Pairing a minibinder with a strand of a bacterial DUF1643 protein

The binder covered an exposed strand near the N-terminus of its target, a bacterial DUF1643 domain-containing protein, along with the following loop and parts of a neighboring strand and helix.

Target sequence: MKTGAYFSVCRKYRYSLWRSWDDSKPYAMFIGLNPSTADEKADDPTIRRCINFSKEWGFGGLYMVNLFAFRATKPSDLMRAVEPVGSDNDKQIKTLASNAGIVVAAWGNDGTYLHRSKEITKMLPNLKCLKINKSGEPAHPLYQPKSARPKNR

Starting design, a 70-residue minibinder: MILRVPFKNIKKSEDVDKLLEKVDKEVKKSGFKNPFVMISNDGITFEVYDDKNKNPEALKEMEKFLESLK

Structure prediction before any mutation:
Amino acid sequence: MKTGAYFSVCRKYRYSLWRSWDDSKPYAMFIGLNPSTADEKADDPTIRRCINFSKEWGFGGLYMVNLFAFRATKPSDLMRAVEPVGSDNDKQIKTLASNAGIVVAAWGNDGTYLHRSKEITKMLPNLKCLKINKSGEPAHPLYQPKSARPKNR
Amino acid sequence: MILRVPFKNIKKSEDVDKLLEKVDKEVKKSGFKNPFVMISNDGITFEVYDDKNKNPEALKEMEKFLESLK
Repeated sequence: MKTGAYFSVCRKYRYSLWRSWDDSKPYAMFIGLNPSTADEKADDPTIRRCINFSKEWGFGGLYMVNLFAFRATKPSDLMRAVEPVGSDNDKQIKTLASNAGIVVAAWGNDGTYLHRSKEITKMLPNLKCLKINKSGEPAHPLYQPKSARPKNR
Repeated sequence: MILRVPFKNIKKSEDVDKLLEKVDKEVKKSGFKNPFVMISNDGITFEVYDDKNKNPEALKEMEKFLESLK
């Protein structure tokens, strides 16, 4: 399996993370809230779930990108960051989405922070999701059943 | 212009962190925007952007610095 991630040199921002197991197939792209503990080698529970989804859906890899590139494990730390989006984040999101087999919005209820949910939805047509929460925001992958399939938003 | 400098055979995370600290300090002194680093199974690659080749001399000094770290 090919693995990697694209960071700022200071490591405060993770712009993308990828896993690839079949180069003959397109990749799935997931858009989360912000990076947590996963890096170029280590998977967290969210990345493991998205790998399983991508395989079940017939894709050969995944990219994880985020509404905010700033790395934080707590929402409160994200909200205290001065520049949580990261200066290169939207450019990387656009480029990666244009080559993806599917783009799945999965950032949860906090995606309304700084209007990011609306900004990314406007930027990217035809976003899929796993589930729409009562708030109207797309559900986080970790809380979805392993059998979940992508849906129109 | 984009300067790309690949590093191979870096195995320990502490060695990666030390390398990133050195590069971050030098980039900040140079005035370049946030440099990027790709870290994968195949190694580490630094990317430093110079908007439309505005600072070719500074970019050459950055390349010399990065090569000196290998």

In the starting model, the binder's second strand ran alongside the target, its backbone hydrogen bonding to the target's Thr3, Ala5, Phe7 and Val9 through residues 35 to 39 and the next loop. Its first helix lay over the target's Val9 to Arg11, and its third strand reached the target's Tyr6 and Val9. Nothing here was measured: the structures were computed, and each effect came from comparing predicted interfaces. Every step edited the binder, starting from the best design so far, called the template.

1. The first step combined D17E, I39K, F46M and E47R, and was predicted to destabilize the complex severely. No reliable pose emerged. In the template, Ile39 had rested on the target's Phe7, Phe46 on its Val9, and Glu47 had hydrogen bonded to its Tyr6. Putting a charged lysine against an aromatic ring may have been costly, but no single edit could be blamed.

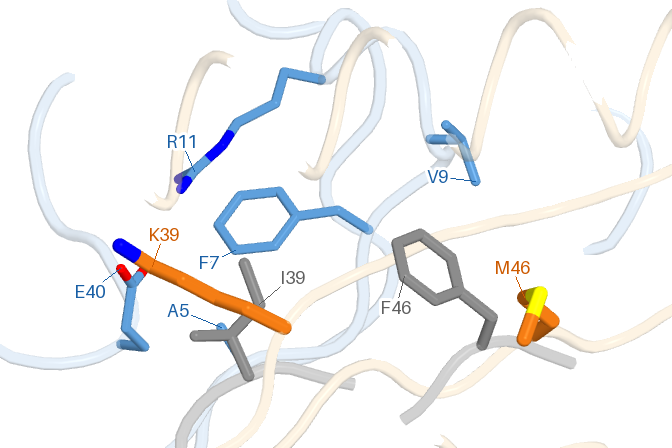
I39K and F46M, laid onto the template's pose near the target's Ala5, Phe7 and Val9, with old side chains gray, new ones orange and target residues blue. In every panel, a dashed line is a polar contact in that particular model; the discussion ignores those that don't recur across predictions.

2. P35A, in the second strand, was predicted to stabilize the complex. Alanine kept the backbone hydrogen bond to the target's Val9, though it lost proline's packing there, and the binder's Asp17 gained a salt bridge to the target's Arg11. Proline lacks an amide hydrogen and restricts the backbone, so removing it may have allowed a more regular strand. This design became the template.

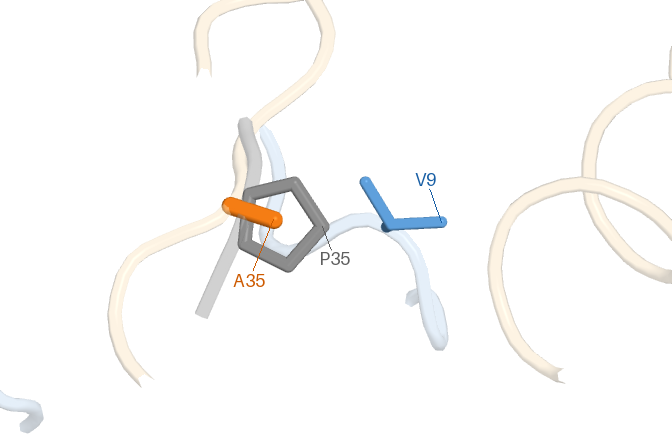
P35A beside the target's Val9.

3. S13E, D24V, M38I and Y49R together were also predicted to stabilize the complex. In the helix, Glu13 made no lasting contact, while position 24 moved from the target's Cys10 to its Val9, joined by the binder's Val27. Ile38 covered the target's Tyr6 and Trp18, as methionine had. Where Tyr49 had only grazed the target, Arg49 hydrogen bonded to Tyr6 and formed a salt bridge with Asp88, despite the like charge of the target's Lys91 nearby. Greasier packing and the new charge pair could both have helped. All four edits were carried forward.

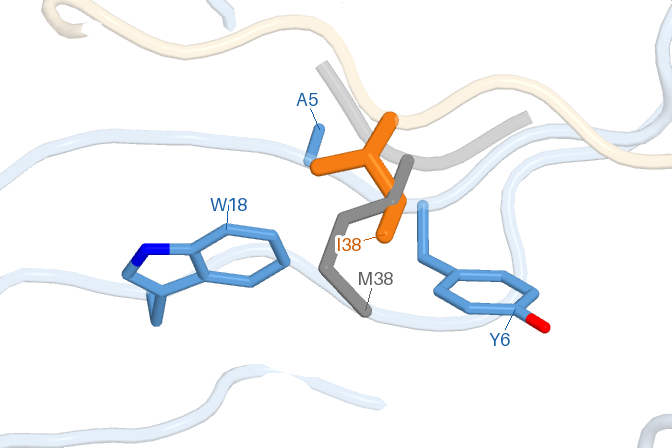
M38I with the target's Ala5, Tyr6 and Trp18.

4. With I38L, the complex was predicted to be destabilized. Leucine lay against the same target rings, Tyr6 and Trp18, but the binder's Val27, Asn41 and Glu47 each lost some packing. Isoleucine branches at its beta carbon and favors strands, so it may have held this segment in better shape. The template kept Ile38.

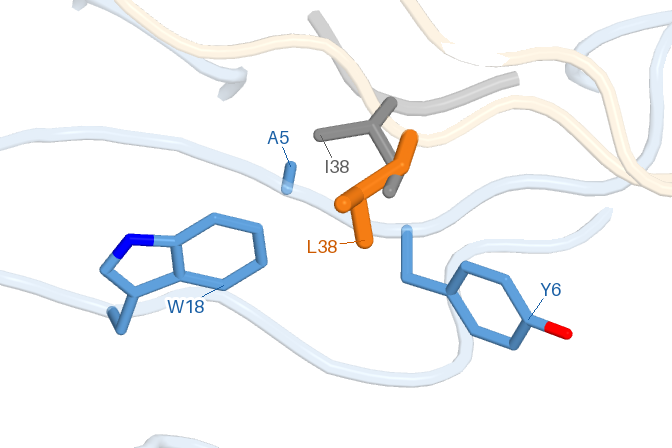
I38L with the target's Ala5, Tyr6 and Trp18.

5. I39W, one residue along, was predicted to destabilize the complex greatly. Tryptophan preserved the backbone bond to the target's Ala5 and the contact with Phe7, and also reached the target's Arg11 and Glu40. However, the binder's Val27 and Asn41 lost packing on the target's Val9 and Thr3, respectively. The bulky ring may have disturbed the fit along the strand, despite touching more of the target.

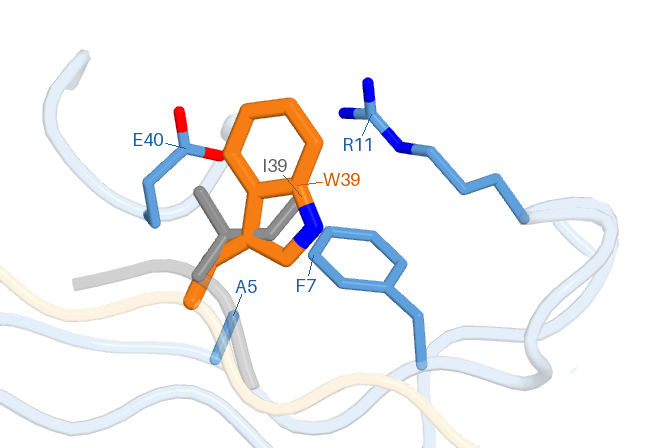
I39W among the target's Ala5, Phe7, Arg11 and Glu40.

6. The combination of A35T, N41Q, E47L and R49L was predicted to destabilize the complex sharply. The model could not place this binder with confidence. The two leucines could not supply the hydrogen bonds that Glu47 and Arg49 had made to the target's Tyr6, and glutamine lengthened a side chain that had fitted against the target's first three residues. These were plausible costs, but they could not be separated.

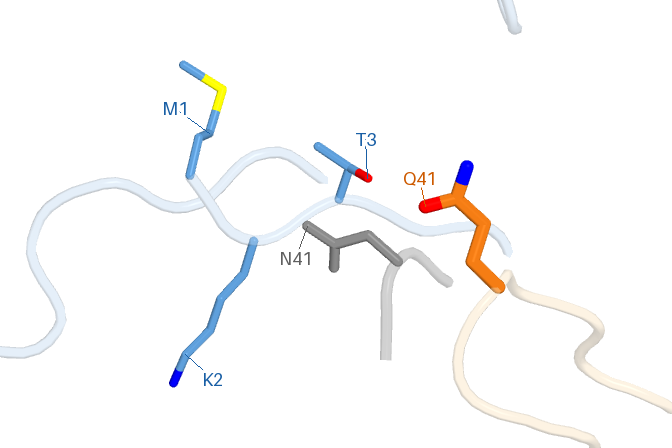
N41Q, laid onto the template's pose beside the target's Met1, Lys2 and Thr3.

7. For F36Y, S40L, E47S and R49A, the prediction was a heavily destabilized complex. Its pose was too uncertain for new contacts to be read. Phe36 had nestled among the target's Tyr6, Phe7, Tyr15 and Asp88, where an added hydroxyl might not fit, and shortening residues 47 and 49 probably left the Tyr6 hydroxyl without binder partners. The template stood.

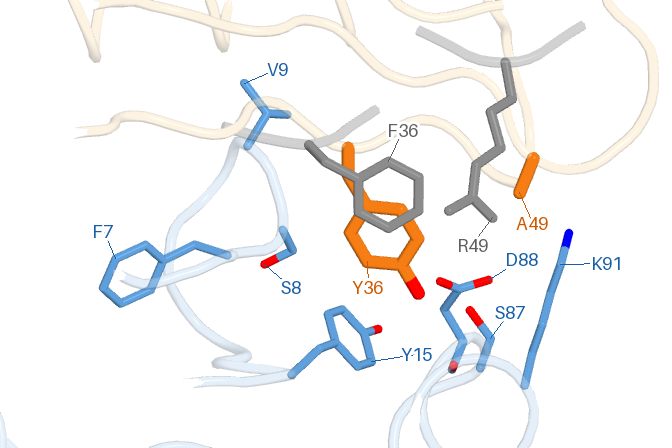
F36Y and R49A, laid onto the template's pose near the target's Phe7, Tyr15, Asp88 and Lys91.

8. N41I, in the loop after the second strand, was predicted to destabilize the complex severely. Asn41 had hydrogen bonded to the backbone of the target's Met1 and Thr3 and lain against Lys2 and Thr3. Isoleucine, whose side chain cannot hydrogen bond, held no stable contact. The binder shifted, losing the Asp17 salt bridge and the bond from Glu47 to the target's Tyr6. This suggested that the asparagine anchored one end of the paired strands.

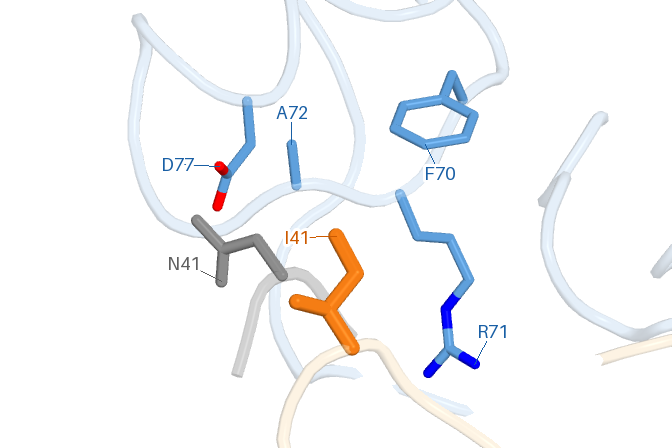
N41I, with the old binder laid onto the new pose, near the target's Phe70, Arg71, Ala72 and Asp77.

9. Making V23A, S40D, N41D and R49E together was predicted to cause a large destabilization. Residues 23 and 40 only brushed the target, before and after. Asp41 retained just a hydrogen bond to the target's Thr3 backbone, and Glu49 gave up arginine's bonds to the target's Tyr6 and Asp88. An acid would be expected to repel Asp88, although the weakened loop contacts might have mattered as much.

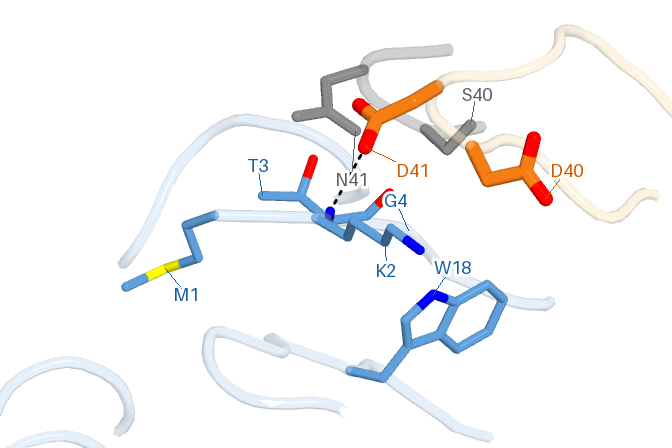
N41D and S40D near the target's Met1 to Gly4 and Trp18.

10. F36V was predicted to leave the complex far less stable. Of the target residues that phenylalanine had touched, Tyr6, Phe7, Tyr15 and Asp88, valine reached only Tyr6. The binder's helix picked up some packing, but Val37 came off the target's Phe7 and Glu47 let go of Tyr6. Valine suits strands, yet here it seemed too small to fill the space.

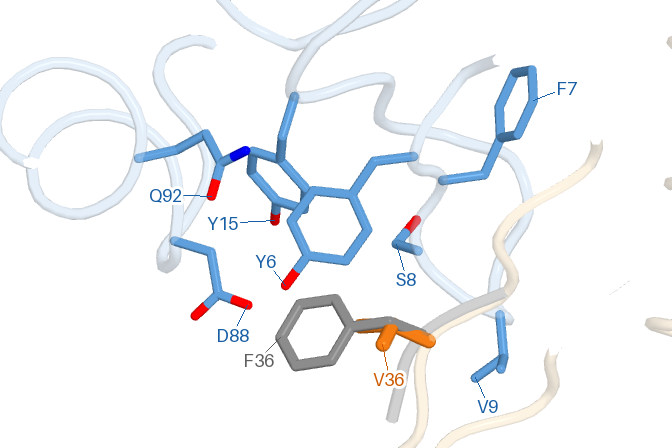
F36V with the target's Tyr6, Phe7, Tyr15 and Asp88.

11. F36L, at the same position, was predicted to destabilize the complex greatly as well. Leucine still touched the target's Tyr6, Phe7 and Tyr15, and traded Asp88 for Ser8. So modest a change in contacts hardly explained the size of the loss. Together with the valine result, it suggested that this aromatic patch preferred a broad, flat ring.

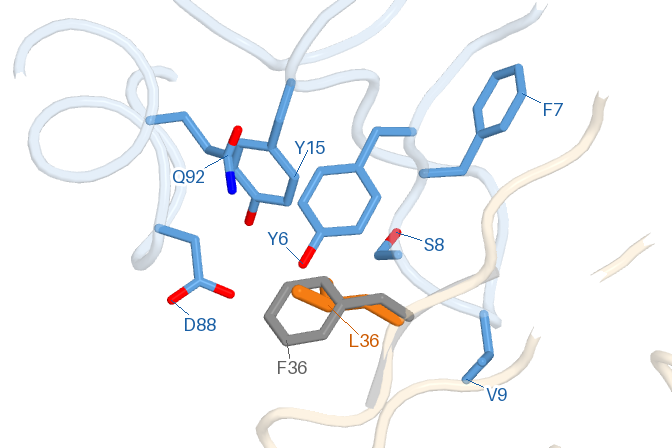
F36L with the target's Tyr6, Phe7, Ser8, Tyr15 and Asp88.

12. L20I, I38L, S40I and R49L were jointly predicted to destabilize the complex badly. No dependable pose was found. Leu20 had leaned on the target's Arg11 from the helix, where isoleucine is generally less comfortable, and Leu49 could not replace arginine's salt bridge to the target's Asp88. I38L had already been unfavorable alone, but the shares of the other edits remained unknown.

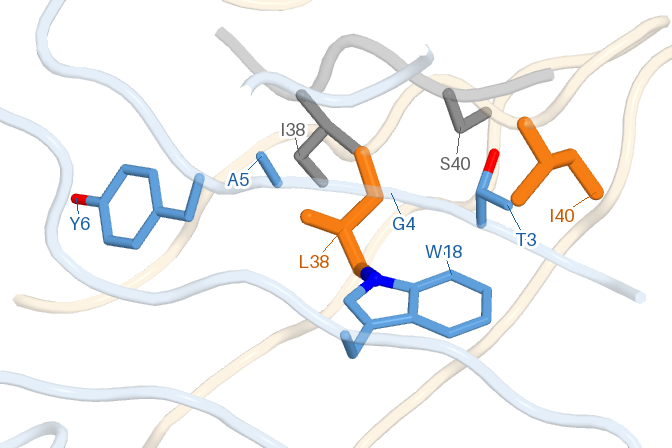
I38L and S40I, laid onto the template's pose near the target's Thr3, Tyr6 and Trp18.

13. V37Q, in the middle of the second strand, was predicted to destabilize the complex. Glutamine kept valine's backbone bond and packing with the target's Phe7, and added hydrogen bonds to the target's Arg11 and Val9 backbone. Meanwhile, the binder's Asp17 and Leu20 both lost hold of Arg11. The new side chain apparently competed with the helix for that arginine, so valine stayed.

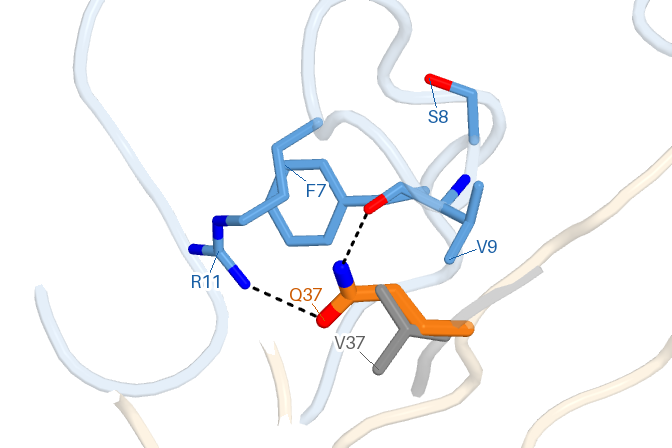
V37Q beside the target's Phe7, Ser8, Val9 and Arg11.

14. A destabilized complex was the prediction for S40E. Serine had only skimmed the target's Thr3, Gly4 and Trp18, whereas glutamate pressed against Trp18. Elsewhere, the binder lost the Asp17 salt bridge and the packing of Glu47 on the target's Tyr6. A charged group beside a largely nonpolar ring may have cost more than the added contact returned.

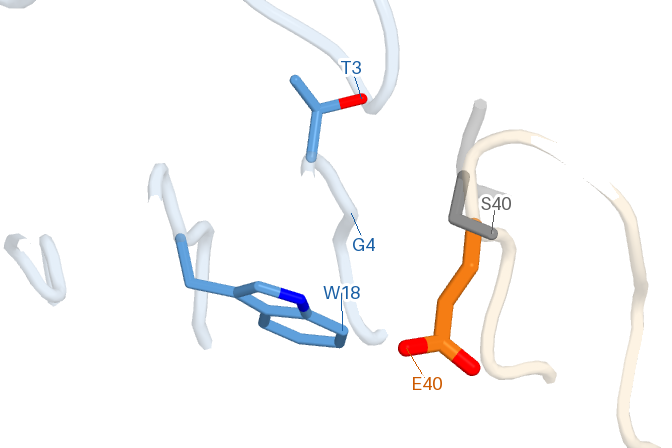
S40E near the target's Thr3, Gly4 and Trp18.

15. V24Y, in the first helix, was predicted to destabilize the complex. Tyrosine kept valine's contact with the target's Val9 and extended to Cys10, but the binder's Val27 and Phe46 both lost their packing on Val9, and Phe36 left the target's Phe7. One large ring seemed to have disrupted a snug cluster of hydrophobic side chains.

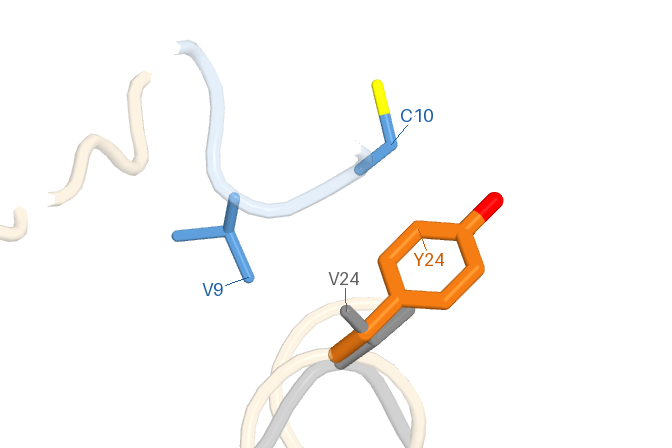
V24Y against the target's Val9 and Cys10.

16. E21D, S40D, N41D and E47I, taken together, were predicted to destabilize the complex strongly. Residue 21 stayed clear of the target, and residue 40 remained marginal. Asp41 held on to the target's Lys2 and Thr3 but lost the bond to Met1, while Ile47 gave up the hydrogen bond to the target's Tyr6. Packing on the target's Val9 and Phe7 also thinned. The loss may have been spread over several edits.

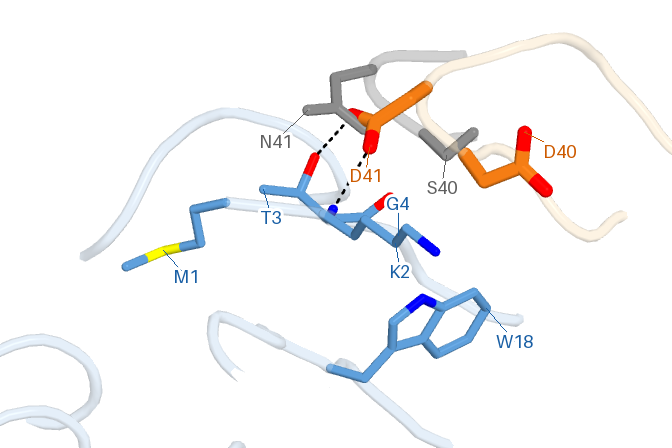
N41D and S40D with the target's Met1, Lys2, Thr3, Gly4 and Trp18.

The best design overall was the template from step 3, carrying S13E, D24V, P35A, M38I and Y49R. It was predicted to form a far more stable complex than the starting design, with a confidently modelled interface.

Final design: MILRVPFKNIKKEEDVDKLLEKVVKEVKKSGFKNAFVIISNDGITFEVRDDKNKNPEALKEMEKFLESLK

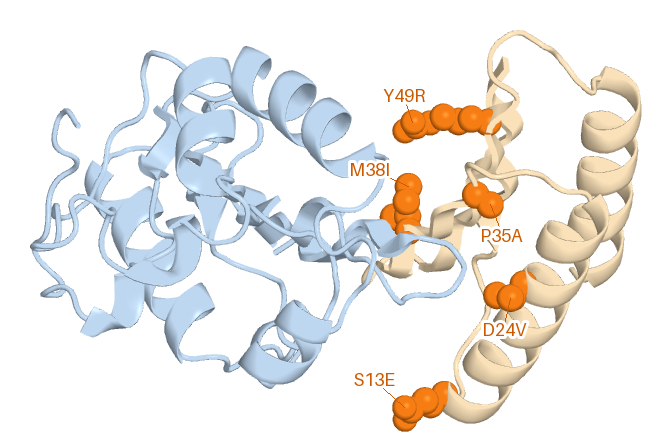
The whole final complex, with the target pale blue, the binder pale orange and side chains that differ from the start as orange spheres.

For this target, the predictions favored a binder strand paired with the target's backbone and anchored by Asn41 at the target's N-terminus. Along that strand they preferred alanine to proline at 35, an aromatic Phe36 against the target's Tyr6, Phe7 and Tyr15, and beta-branched hydrophobic residues at 37, 38 and 39, facing the target's Phe7, Tyr6 and Trp18.

Around this core, the favored design enclosed the target's Val9 with Val24, Val27, Ala35 and Phe46, and held its Arg11 with Asp17 and Leu20. Glu47 and Arg49 offered hydrogen bonds to the target's Tyr6, with Arg49 also pairing with its Asp88, although those two binder positions were only ever edited alongside others.

The predictions argued against smaller aliphatic residues at 36, isoleucine at 41, leucine at 38, bulky rings at 24 or 39, glutamine at 37 and glutamate at 40. Several of these edits added contacts of their own while loosening others, so the models favored side chains that fitted without disturbing the rest of the interface.